# Tuning a nanobody against Replication factor A protein 3

The starting design was a 115-residue nanobody with no reliably predicted position on its target, Replication factor A protein 3. Every structure and binding verdict here came from prediction, not measurement.

Target sequence: MSDHQTPRVNASYVSNFTGQNVRIAGKVLQIHGNSATIDAQGTVAIQLDAGTHIKTVGNVVEVIGKVNGDQSIKELFSSDFGPNVELSAIEAVVQATHTYRELFYDAKQ

Starting nanobody: EVQLVESGGGLVQAGESLRLSCAASGSVLNVDGMGWYRQPPGKQREGVAAIVEPKHHYYAESVKGRFAISKANAKNTVYLQMNSLRPEDTAVYYCKVTTQFVIYWGQGTQVTVSS

This is the structural model for those sequences.
Amino acid sequence: MSDHQTPRVNASYVSNFTGQNVRIAGKVLQIHGNSATIDAQGTVAIQLDAGTHIKTVGNVVEVIGKVNGDQSIKELFSSDFGPNVELSAIEAVVQATHTYRELFYDAKQ
Amino acid sequence: EVQLVESGGGLVQAGESLRLSCAASGSVLNVDGMGWYRQPPGKQREGVAAIVEPKHHYYAESVKGRFAISKANAKNTVYLQMNSLRPEDTAVYYCKVTTQFVIYWGQGTQVTVSS
Repeated sequence: MSDHQTPRVNASYVSNFTGQNVRIAGKVLQIHGNSATIDAQGTVAIQLDAGTHIKTVGNVVEVIGKVNGDQSIKELFSSDFGPNVELSAIEAVVQATHTYRELFYDAKQ
Repeated sequence: EVQLVESGGGLVQAGESLRLSCAASGSVLNVDGMGWYRQPPGKQREGVAAIVEPKHHYYAESVKGRFAISKANAKNTVYLQMNSLRPEDTAVYYCKVTTQFVIYWGQGTQVTVSS
């Protein structure tokens, strides 16, 4: 079966995906009621799901969700990777993905 | 209105399989995702698997390789195939459908895995 993944983003790319589903990983900064913020090379607000795995400030989480017009993300699924995760590898994938897309996008303008 | 009805739960031995079904009664429009959640005894509800539009599948780490989510568009039905069941999979399993405006939850179906 083909394993197609939702685009990986960080805070810098969220606005490019308004209305679309994205995959974002970051360290949990705050959890307040039905919302949280994560640090994914910038602060991103998450509208939490009732079954969220985003429960521990300081842990690294991954969110699959839909980008709202205000650039917050409505959680569709989440995972908790714990406190000791190397984010540099995730960021390298984000940069490679968006470098290729930017070249392709600009060529079509 | 829209109701989600789960079925397929029960008591099984470790290593066995179960298949859960969740059928929607009525029209569900503007679906962002469909999924399965579980609430183990004495614990909070947690995400197990999801189909996120257009057709991407996501799994909790504890079930990857053992569980598979699928859907039958013609019947408004989502499935969870649960293989190699373990006692820690014991929980009430809920289906969820998330739309642009409303989140629908099923009533839950009990899955019990004995050692």

Each candidate added one or more swaps to the running best. Numbering is sequential along each chain rather than by an antibody scheme, and residues belong to the nanobody unless marked as the target's.

## Candidate 1

The predicted binding call for p.Asp32Glu, in CDR1, was a loss. The swap lengthened an acidic side chain by one carbon, but neither design had a trustworthy pose to explain the result. The start remained the running best.

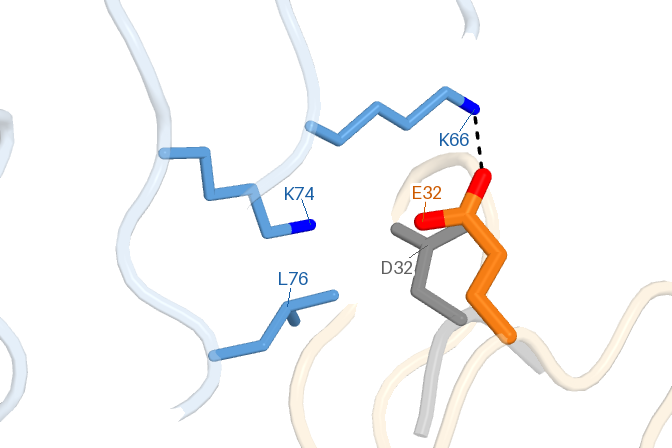
p.Asp32Glu with target Lys66, Lys74 and Leu76, showing the old side chain gray, the new orange and target residues blue. These views use one predicted model apiece and draw its polar contacts as dashes; some don't hold up in repeat predictions, and the text doesn't count them.

## Candidate 2

Of the running best and the p.His56Glu variant, the better predicted binder was the variant. A defined pose emerged, with Glu56 in CDR2 resting against target loop residues Gln5 and Thr6 and hydrogen-bonding to both backbones and the threonine side chain. Its carboxylate, a good hydrogen-bond acceptor, plausibly anchored the nanobody there. The swap was kept.

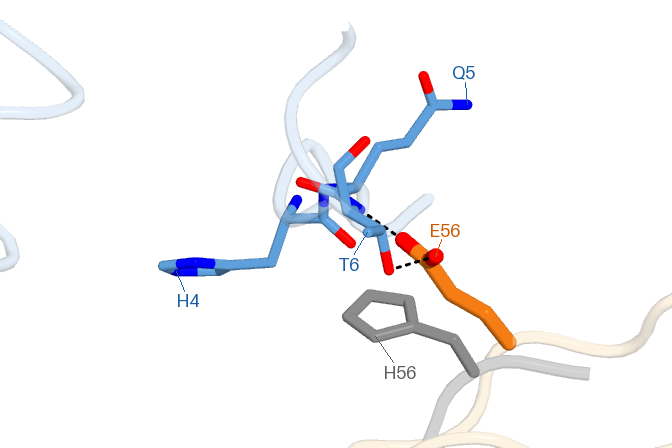
p.His56Glu with target His4, Gln5 and Thr6.

## Candidate 3

Swapped into the running best, p.Asp32Glu + p.Thr98Val severely impaired predicted binding. Asp32 had formed salt bridges with target Lys66 and Lys74, and both it and CDR3's Thr98 had touched target Leu76. The pose became uncertain, and neither swap could be singled out.

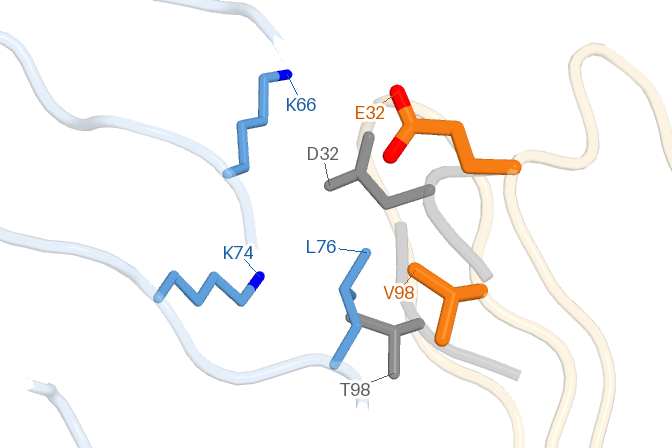
p.Asp32Glu + p.Thr98Val with target Lys66, Lys74 and Leu76.

## Candidate 4

With p.Thr98Ile, affinity was expected to decrease. Both side chains lay against target Leu76, so the contacts left the loss unexplained. Extra hydrophobic bulk brought no benefit, even beside a leucine, and Thr98 stayed.

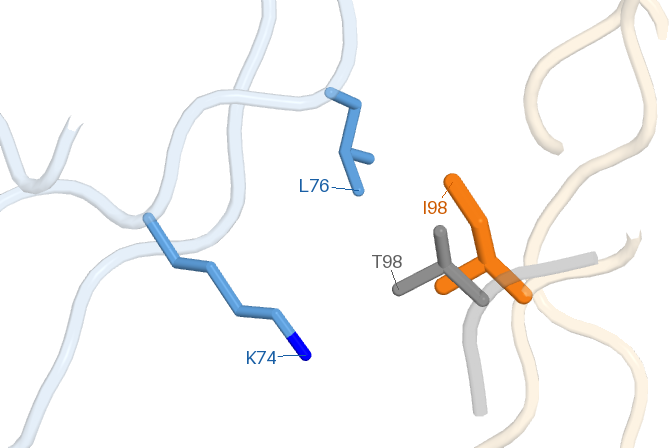
p.Thr98Ile with target Lys74 and Leu76.

## Candidate 5

The computed call for p.Glu56Asn + p.Tyr59Asp + p.Thr99Ile was a large loss, leaving no dependable pose. Previously, Glu56 had held target Gln5 and Thr6, Tyr59 had grazed target Phe77, and Thr99's backbone had hydrogen-bonded to target Lys74. Losing the glutamate was a likely cause, though it was not tested separately.

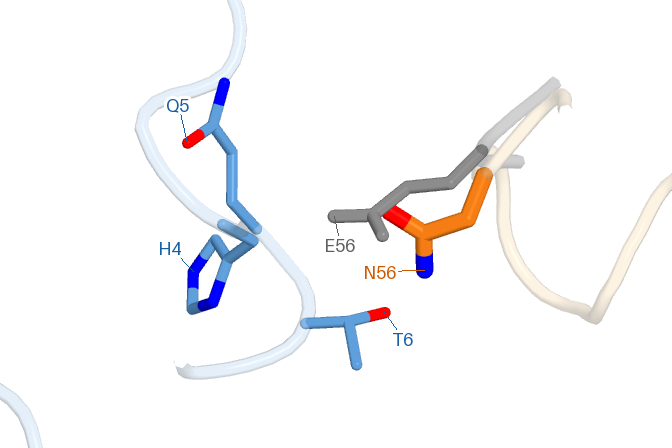
p.Glu56Asn, overlaid on the earlier pose, with target His4, Gln5 and Thr6.

## Candidate 6

Between the running best and p.Gly33Met + p.Pro54Asn + p.Tyr58His + p.Gln100Glu, the prediction favored the variant. Met33 in CDR1 settled against target Leu76, which glycine had only skimmed. His58 in CDR2 kept tyrosine's contacts with target Ile64 and Phe77, but not those with target Thr6 and Arg23. Asn54 and Glu100 had no consistent partners.

Elsewhere, Glu53 gained a hydrogen bond to target Asn21, while Asp32 lost its bridge to target Lys74. Methionine's hydrophobic packing may have helped, but all four swaps shared the credit and were carried forward.

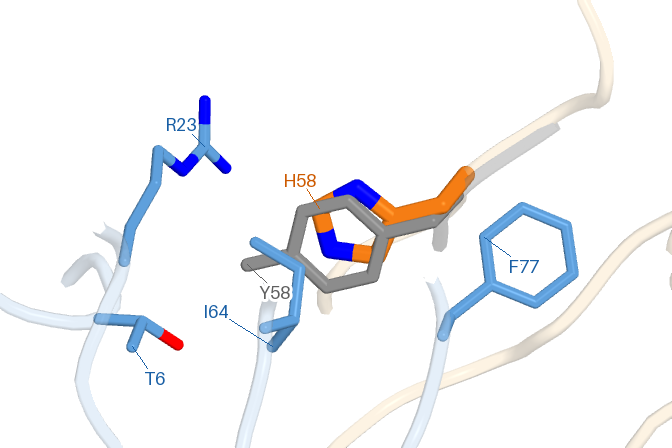
p.Tyr58His with target Thr6, Arg23, Ile64 and Phe77.

## Candidate 7

Introducing p.His58Trp + p.Lys96Asn sharply weakened modelled binding, and the pose was lost. His58 had sat against target Ile64 and Phe77, while Lys96 in CDR3 had formed a salt bridge with target Asp49. An oversized ring, a missing charge or both could have been responsible.

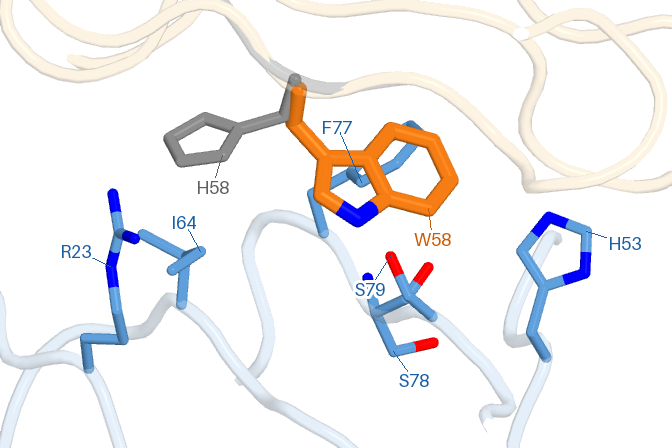
p.His58Trp, overlaid on the earlier pose, with target residues including Arg23, Ile64 and Phe77.

## Candidate 8

Following p.Asp32Ser + p.Val52Ala, affinity was predicted to fall. Neutral Ser32 could not maintain the salt bridge to target Lys66, and the shorter Ala52 in CDR2 no longer reached target Ile64. New hydrogen bonds from Asn54 to target His4 and Thr6 apparently failed to compensate.

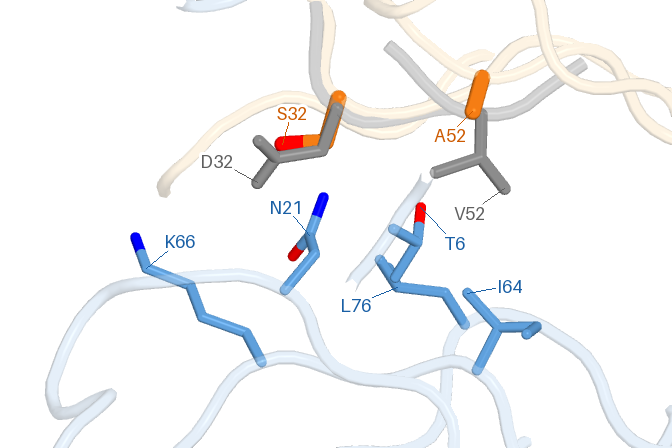
p.Asp32Ser + p.Val52Ala with target residues including Ile64, Lys66 and Leu76.

## Candidate 9

The predicted verdict on p.Asp32Asn + p.Glu56Leu was a heavy loss, with no credible pose. Asp32 had paired with target Lys66, and Glu56 had by now added a salt bridge with target Arg23 to its hydrogen bonds. Neutralizing both acids probably removed the match to these basic residues.

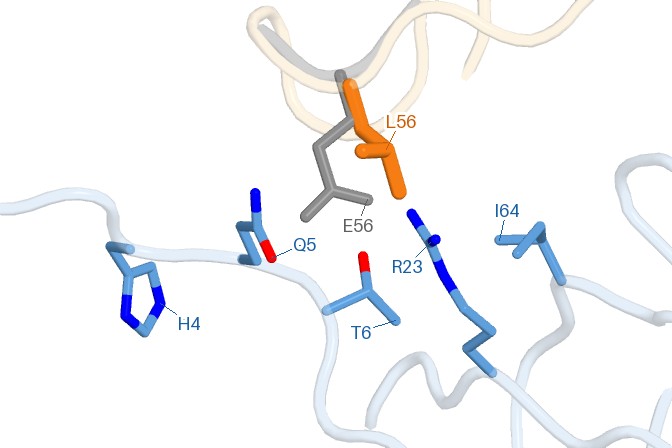
p.Glu56Leu, overlaid on the earlier pose, with target residues including Thr6 and Arg23.

## Candidate 10

Of the running best and p.Asp32Glu + p.Lys55Asp, the stronger modelled binder was the variant. Glu32 gave up contact with target Leu76 but bridged both target Lys66 and Lys74, where aspartate had reached only the first. Asp55 in CDR2 lost lysine's contact with target His4.

Both swaps were kept. Glu32 had featured in two earlier losses, so any benefit from its longer reach seemed to depend on the surrounding sequence.

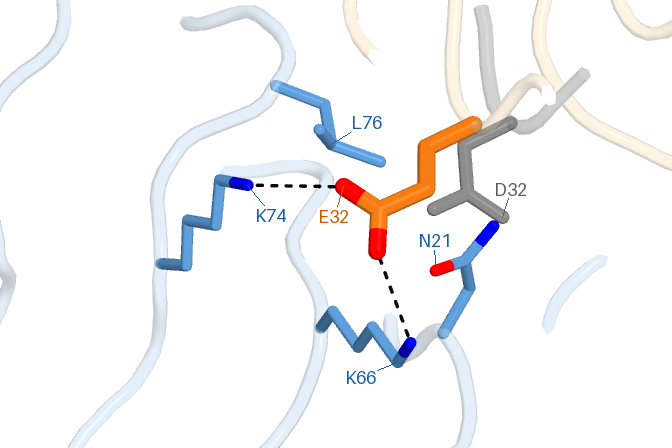
p.Asp32Glu with target Asn21, Lys66, Lys74 and Leu76.

## Candidate 11

Added to the running best, p.His57Lys + p.Tyr59His + p.Phe101Asp boosted predicted binding. Positions 57 in CDR2 and 101 in CDR3 had no lasting target contact before or after, and His59, like the tyrosine, merely brushed target Phe77. The contacts did not explain the gain. All three swaps were carried forward.

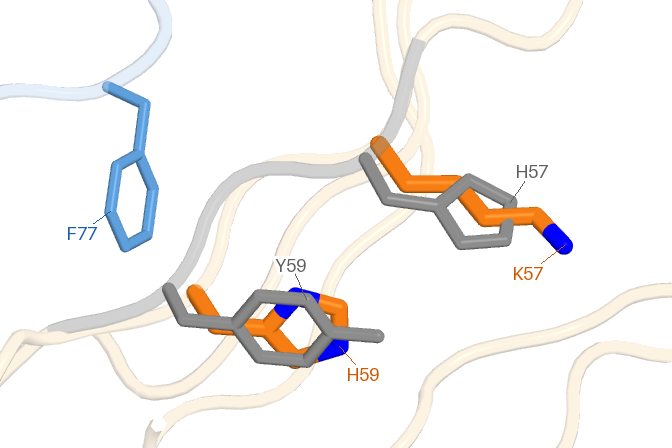
p.Tyr59His + p.His57Lys with target Phe77.

## Candidate 12

With p.Lys96Asn + p.Thr99Ser, affinity was expected to drop. CDR3 lost both Lys96's salt bridge to target Asp49 and Thr99's backbone hydrogen bond to target Lys74. Asp101 picked up a bridge to that same lysine, seemingly too little to make up the difference.

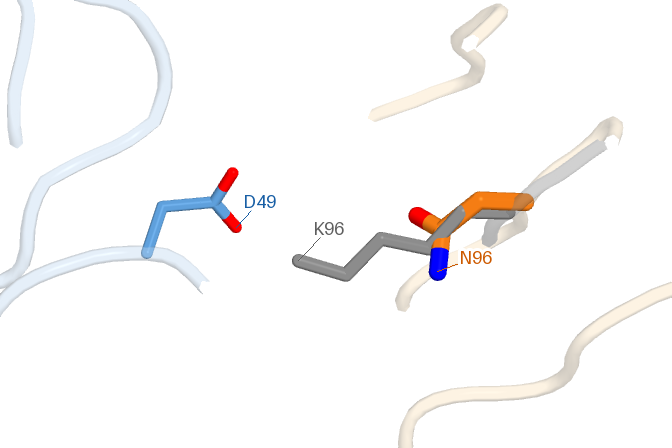
p.Lys96Asn with target Asp49.

## Candidate 13

The computed binding call for p.Val52Asn was a loss. Valine had nestled against target Ile64 and Leu76, whereas asparagine only grazed target Thr6. Framework Tyr37 also traded its hydrogen bond with target Asp49 for one to the backbone of target Leu76. This lone swap suggested that a polar amide suited the hydrophobic patch poorly.

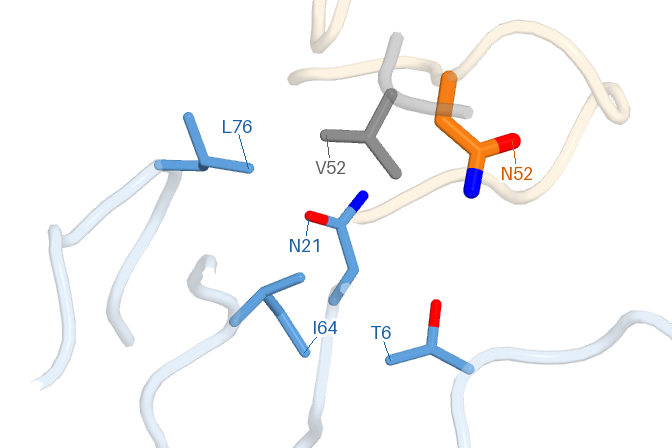
p.Val52Asn with target Thr6, Asn21, Ile64 and Leu76.

## Candidate 14

Compared with p.Ala50Leu + p.Val52Asn + p.Glu56Gln, the running best was by far the better predicted binder. The variant could not be placed reliably. It repeated the unfavorable Asn52, removed the charge facing target Arg23, and may have crowded target Phe77, where CDR2's small Ala50 had fitted.

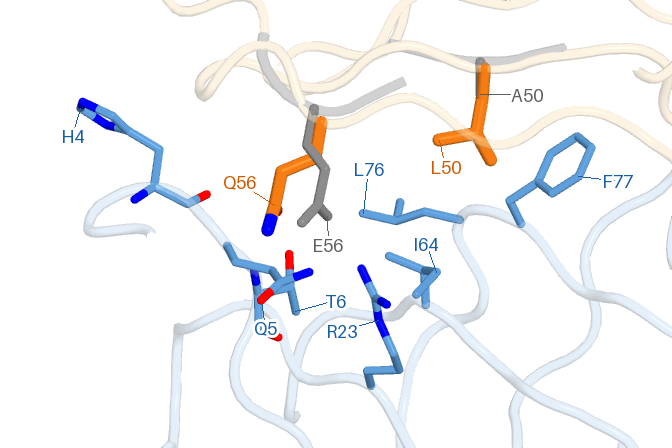
p.Glu56Gln + p.Ala50Leu, overlaid on the earlier pose, with target residues including Thr6, Arg23 and Phe77.

## Candidate 15

Swapping in p.Ala50Lys + p.Glu53Leu + p.Asn54Phe greatly impaired computed binding and left the pose unresolved. Glu53 and Asn54 had only lightly touched target Asn21 and His4, respectively. Replacing Ala50 with a long, charged residue beside target Phe77 was therefore a reasonable, but unproven, suspect.

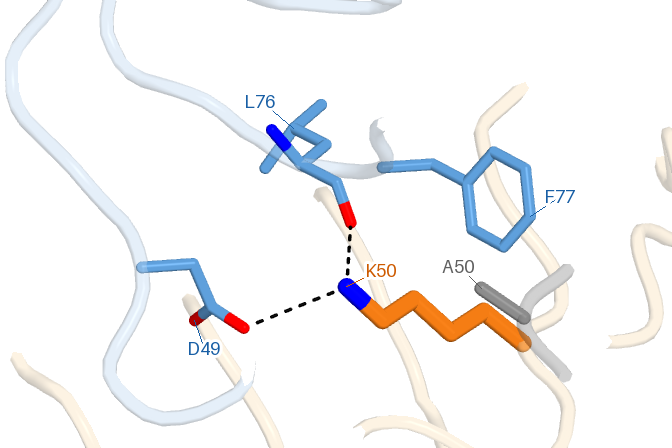
p.Ala50Lys with target Asp49, Leu76 and Phe77.

## Candidate 16

Under p.Val52Ala + p.Glu56Met + p.His58Tyr + p.Glu100Lys, affinity was predicted to fall steeply. Ala52 lost valine's hydrophobic contacts, and Met56 lost the bonds to target Thr6 and Arg23. Glu100 had by now formed a salt bridge with target Lys66, which the like-charged Lys100 could not keep. Tyr58 preserved the packing against target Ile64 and Phe77, making it the least likely culprit.

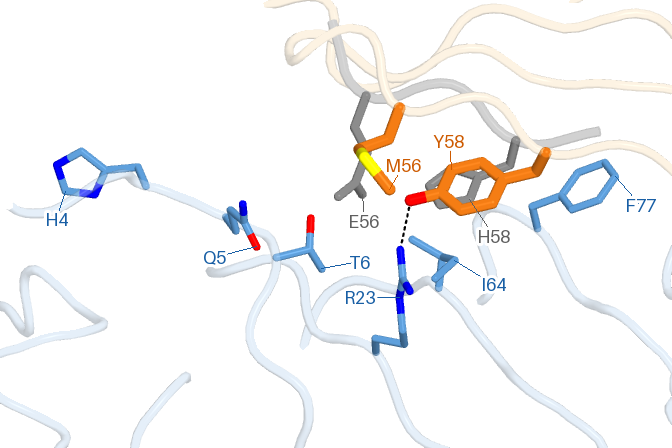
p.His58Tyr + p.Glu56Met with target residues including Thr6, Arg23, Ile64 and Phe77.

## Candidate 17

The predicted call for p.Thr99Asn was essentially no change. The backbone hydrogen bond to target Lys74 disappeared, as did Glu32's packing against target Lys66, suggesting that neither was critical. The running best retained Thr99.

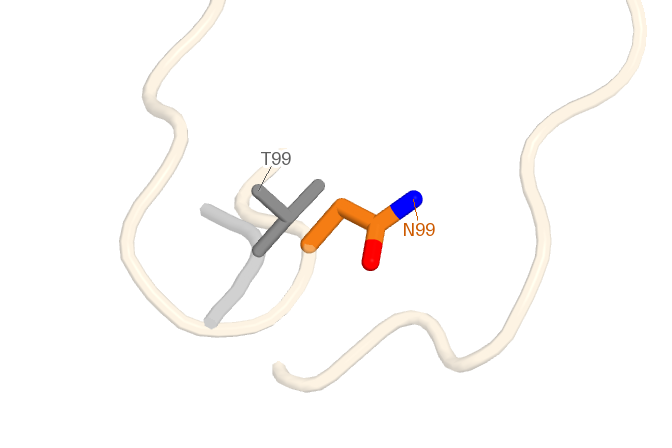
p.Thr99Asn, with no target residue close enough to draw.

## Candidate 18

Of the running best and p.Val52Tyr + p.Thr99Lys, the better modelled binder was the running best. Tyr52 still contacted target Ile64 and Leu76, but both position 99's hydrogen bond and Glu32's salt bridge to target Lys74 vanished. Tyrosine's bulk may have shifted the fit, or Lys99 may have repelled the target's lysines.

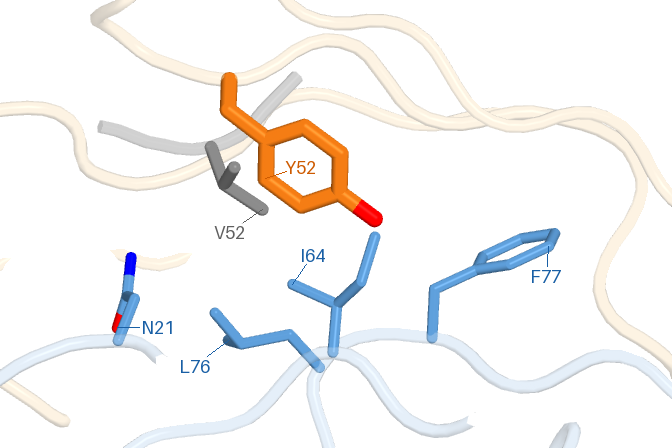
p.Val52Tyr with target Asn21, Ile64, Leu76 and Phe77.

## Candidate 19

Placed in the running best, p.Asn54Thr + p.Glu56Arg + p.His58Asp badly impaired predicted binding. Arg56 touched target His4 but lost the hydrogen bonds to target Thr6 and brought a positive charge near target Arg23. Asp58 bridged to that target arginine and kept histidine's packing, apparently without offsetting the damage. Thr54 made no stable contact.

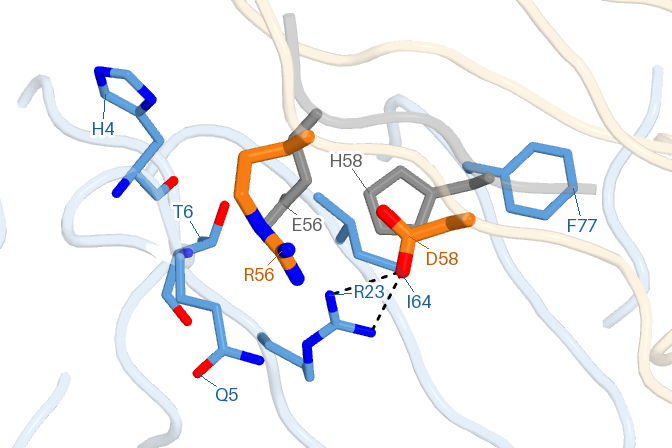
p.Glu56Arg + p.His58Asp with target residues including Thr6, Arg23, Ile64 and Phe77.

## The final design

Candidate 11 was the overall best, combining the swaps from candidates 2, 6, 10 and 11. It had a confidently modelled interface and was predicted to bind far better than the start.

Final nanobody: EVQLVESGGGLVQAGESLRLSCAASGSVLNVEMMGWYRQPPGKQREGVAAIVENDEKHHAESVKGRFAISKANAKNTVYLQMNSLRPEDTAVYYCKVTTEDVIYWGQGTQVTVSS

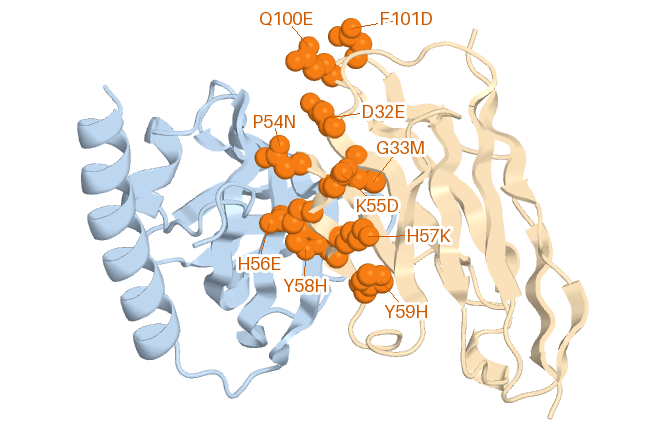
The final complex, with the target pale blue, the nanobody pale orange and side chains differing from the start as orange spheres.

## What this target wants from a binder

The predictions favored acids facing the target's basic residues. Glu56 had the clearest support: it helped as a single swap, ultimately engaged target Thr6 and Arg23, and every candidate replacing it fared far worse. Glu32 and Glu100 paired with target Lys66, and Glu32 also with target Lys74, although their individual benefits were not established. Lys96 supplied the opposite charge for target Asp49.

Against the target's hydrophobic strand residues Ile64, Leu76 and Phe77, the predictions favored modest side chains: a small Ala50, a nonpolar Val52 and a single ring at position 58. The unchanged framework completed the interface, with Tyr37, Gly47 and Trp105 meeting the target loop spanning Asp49 to His53. Position 99 tolerated asparagine.

Single swaps argued against a polar amide at 52 and isoleucine at 98. Combined swaps argued, less directly, against removing or reversing the paired charges and against bulkier residues at 50 and 52 or tryptophan at 58.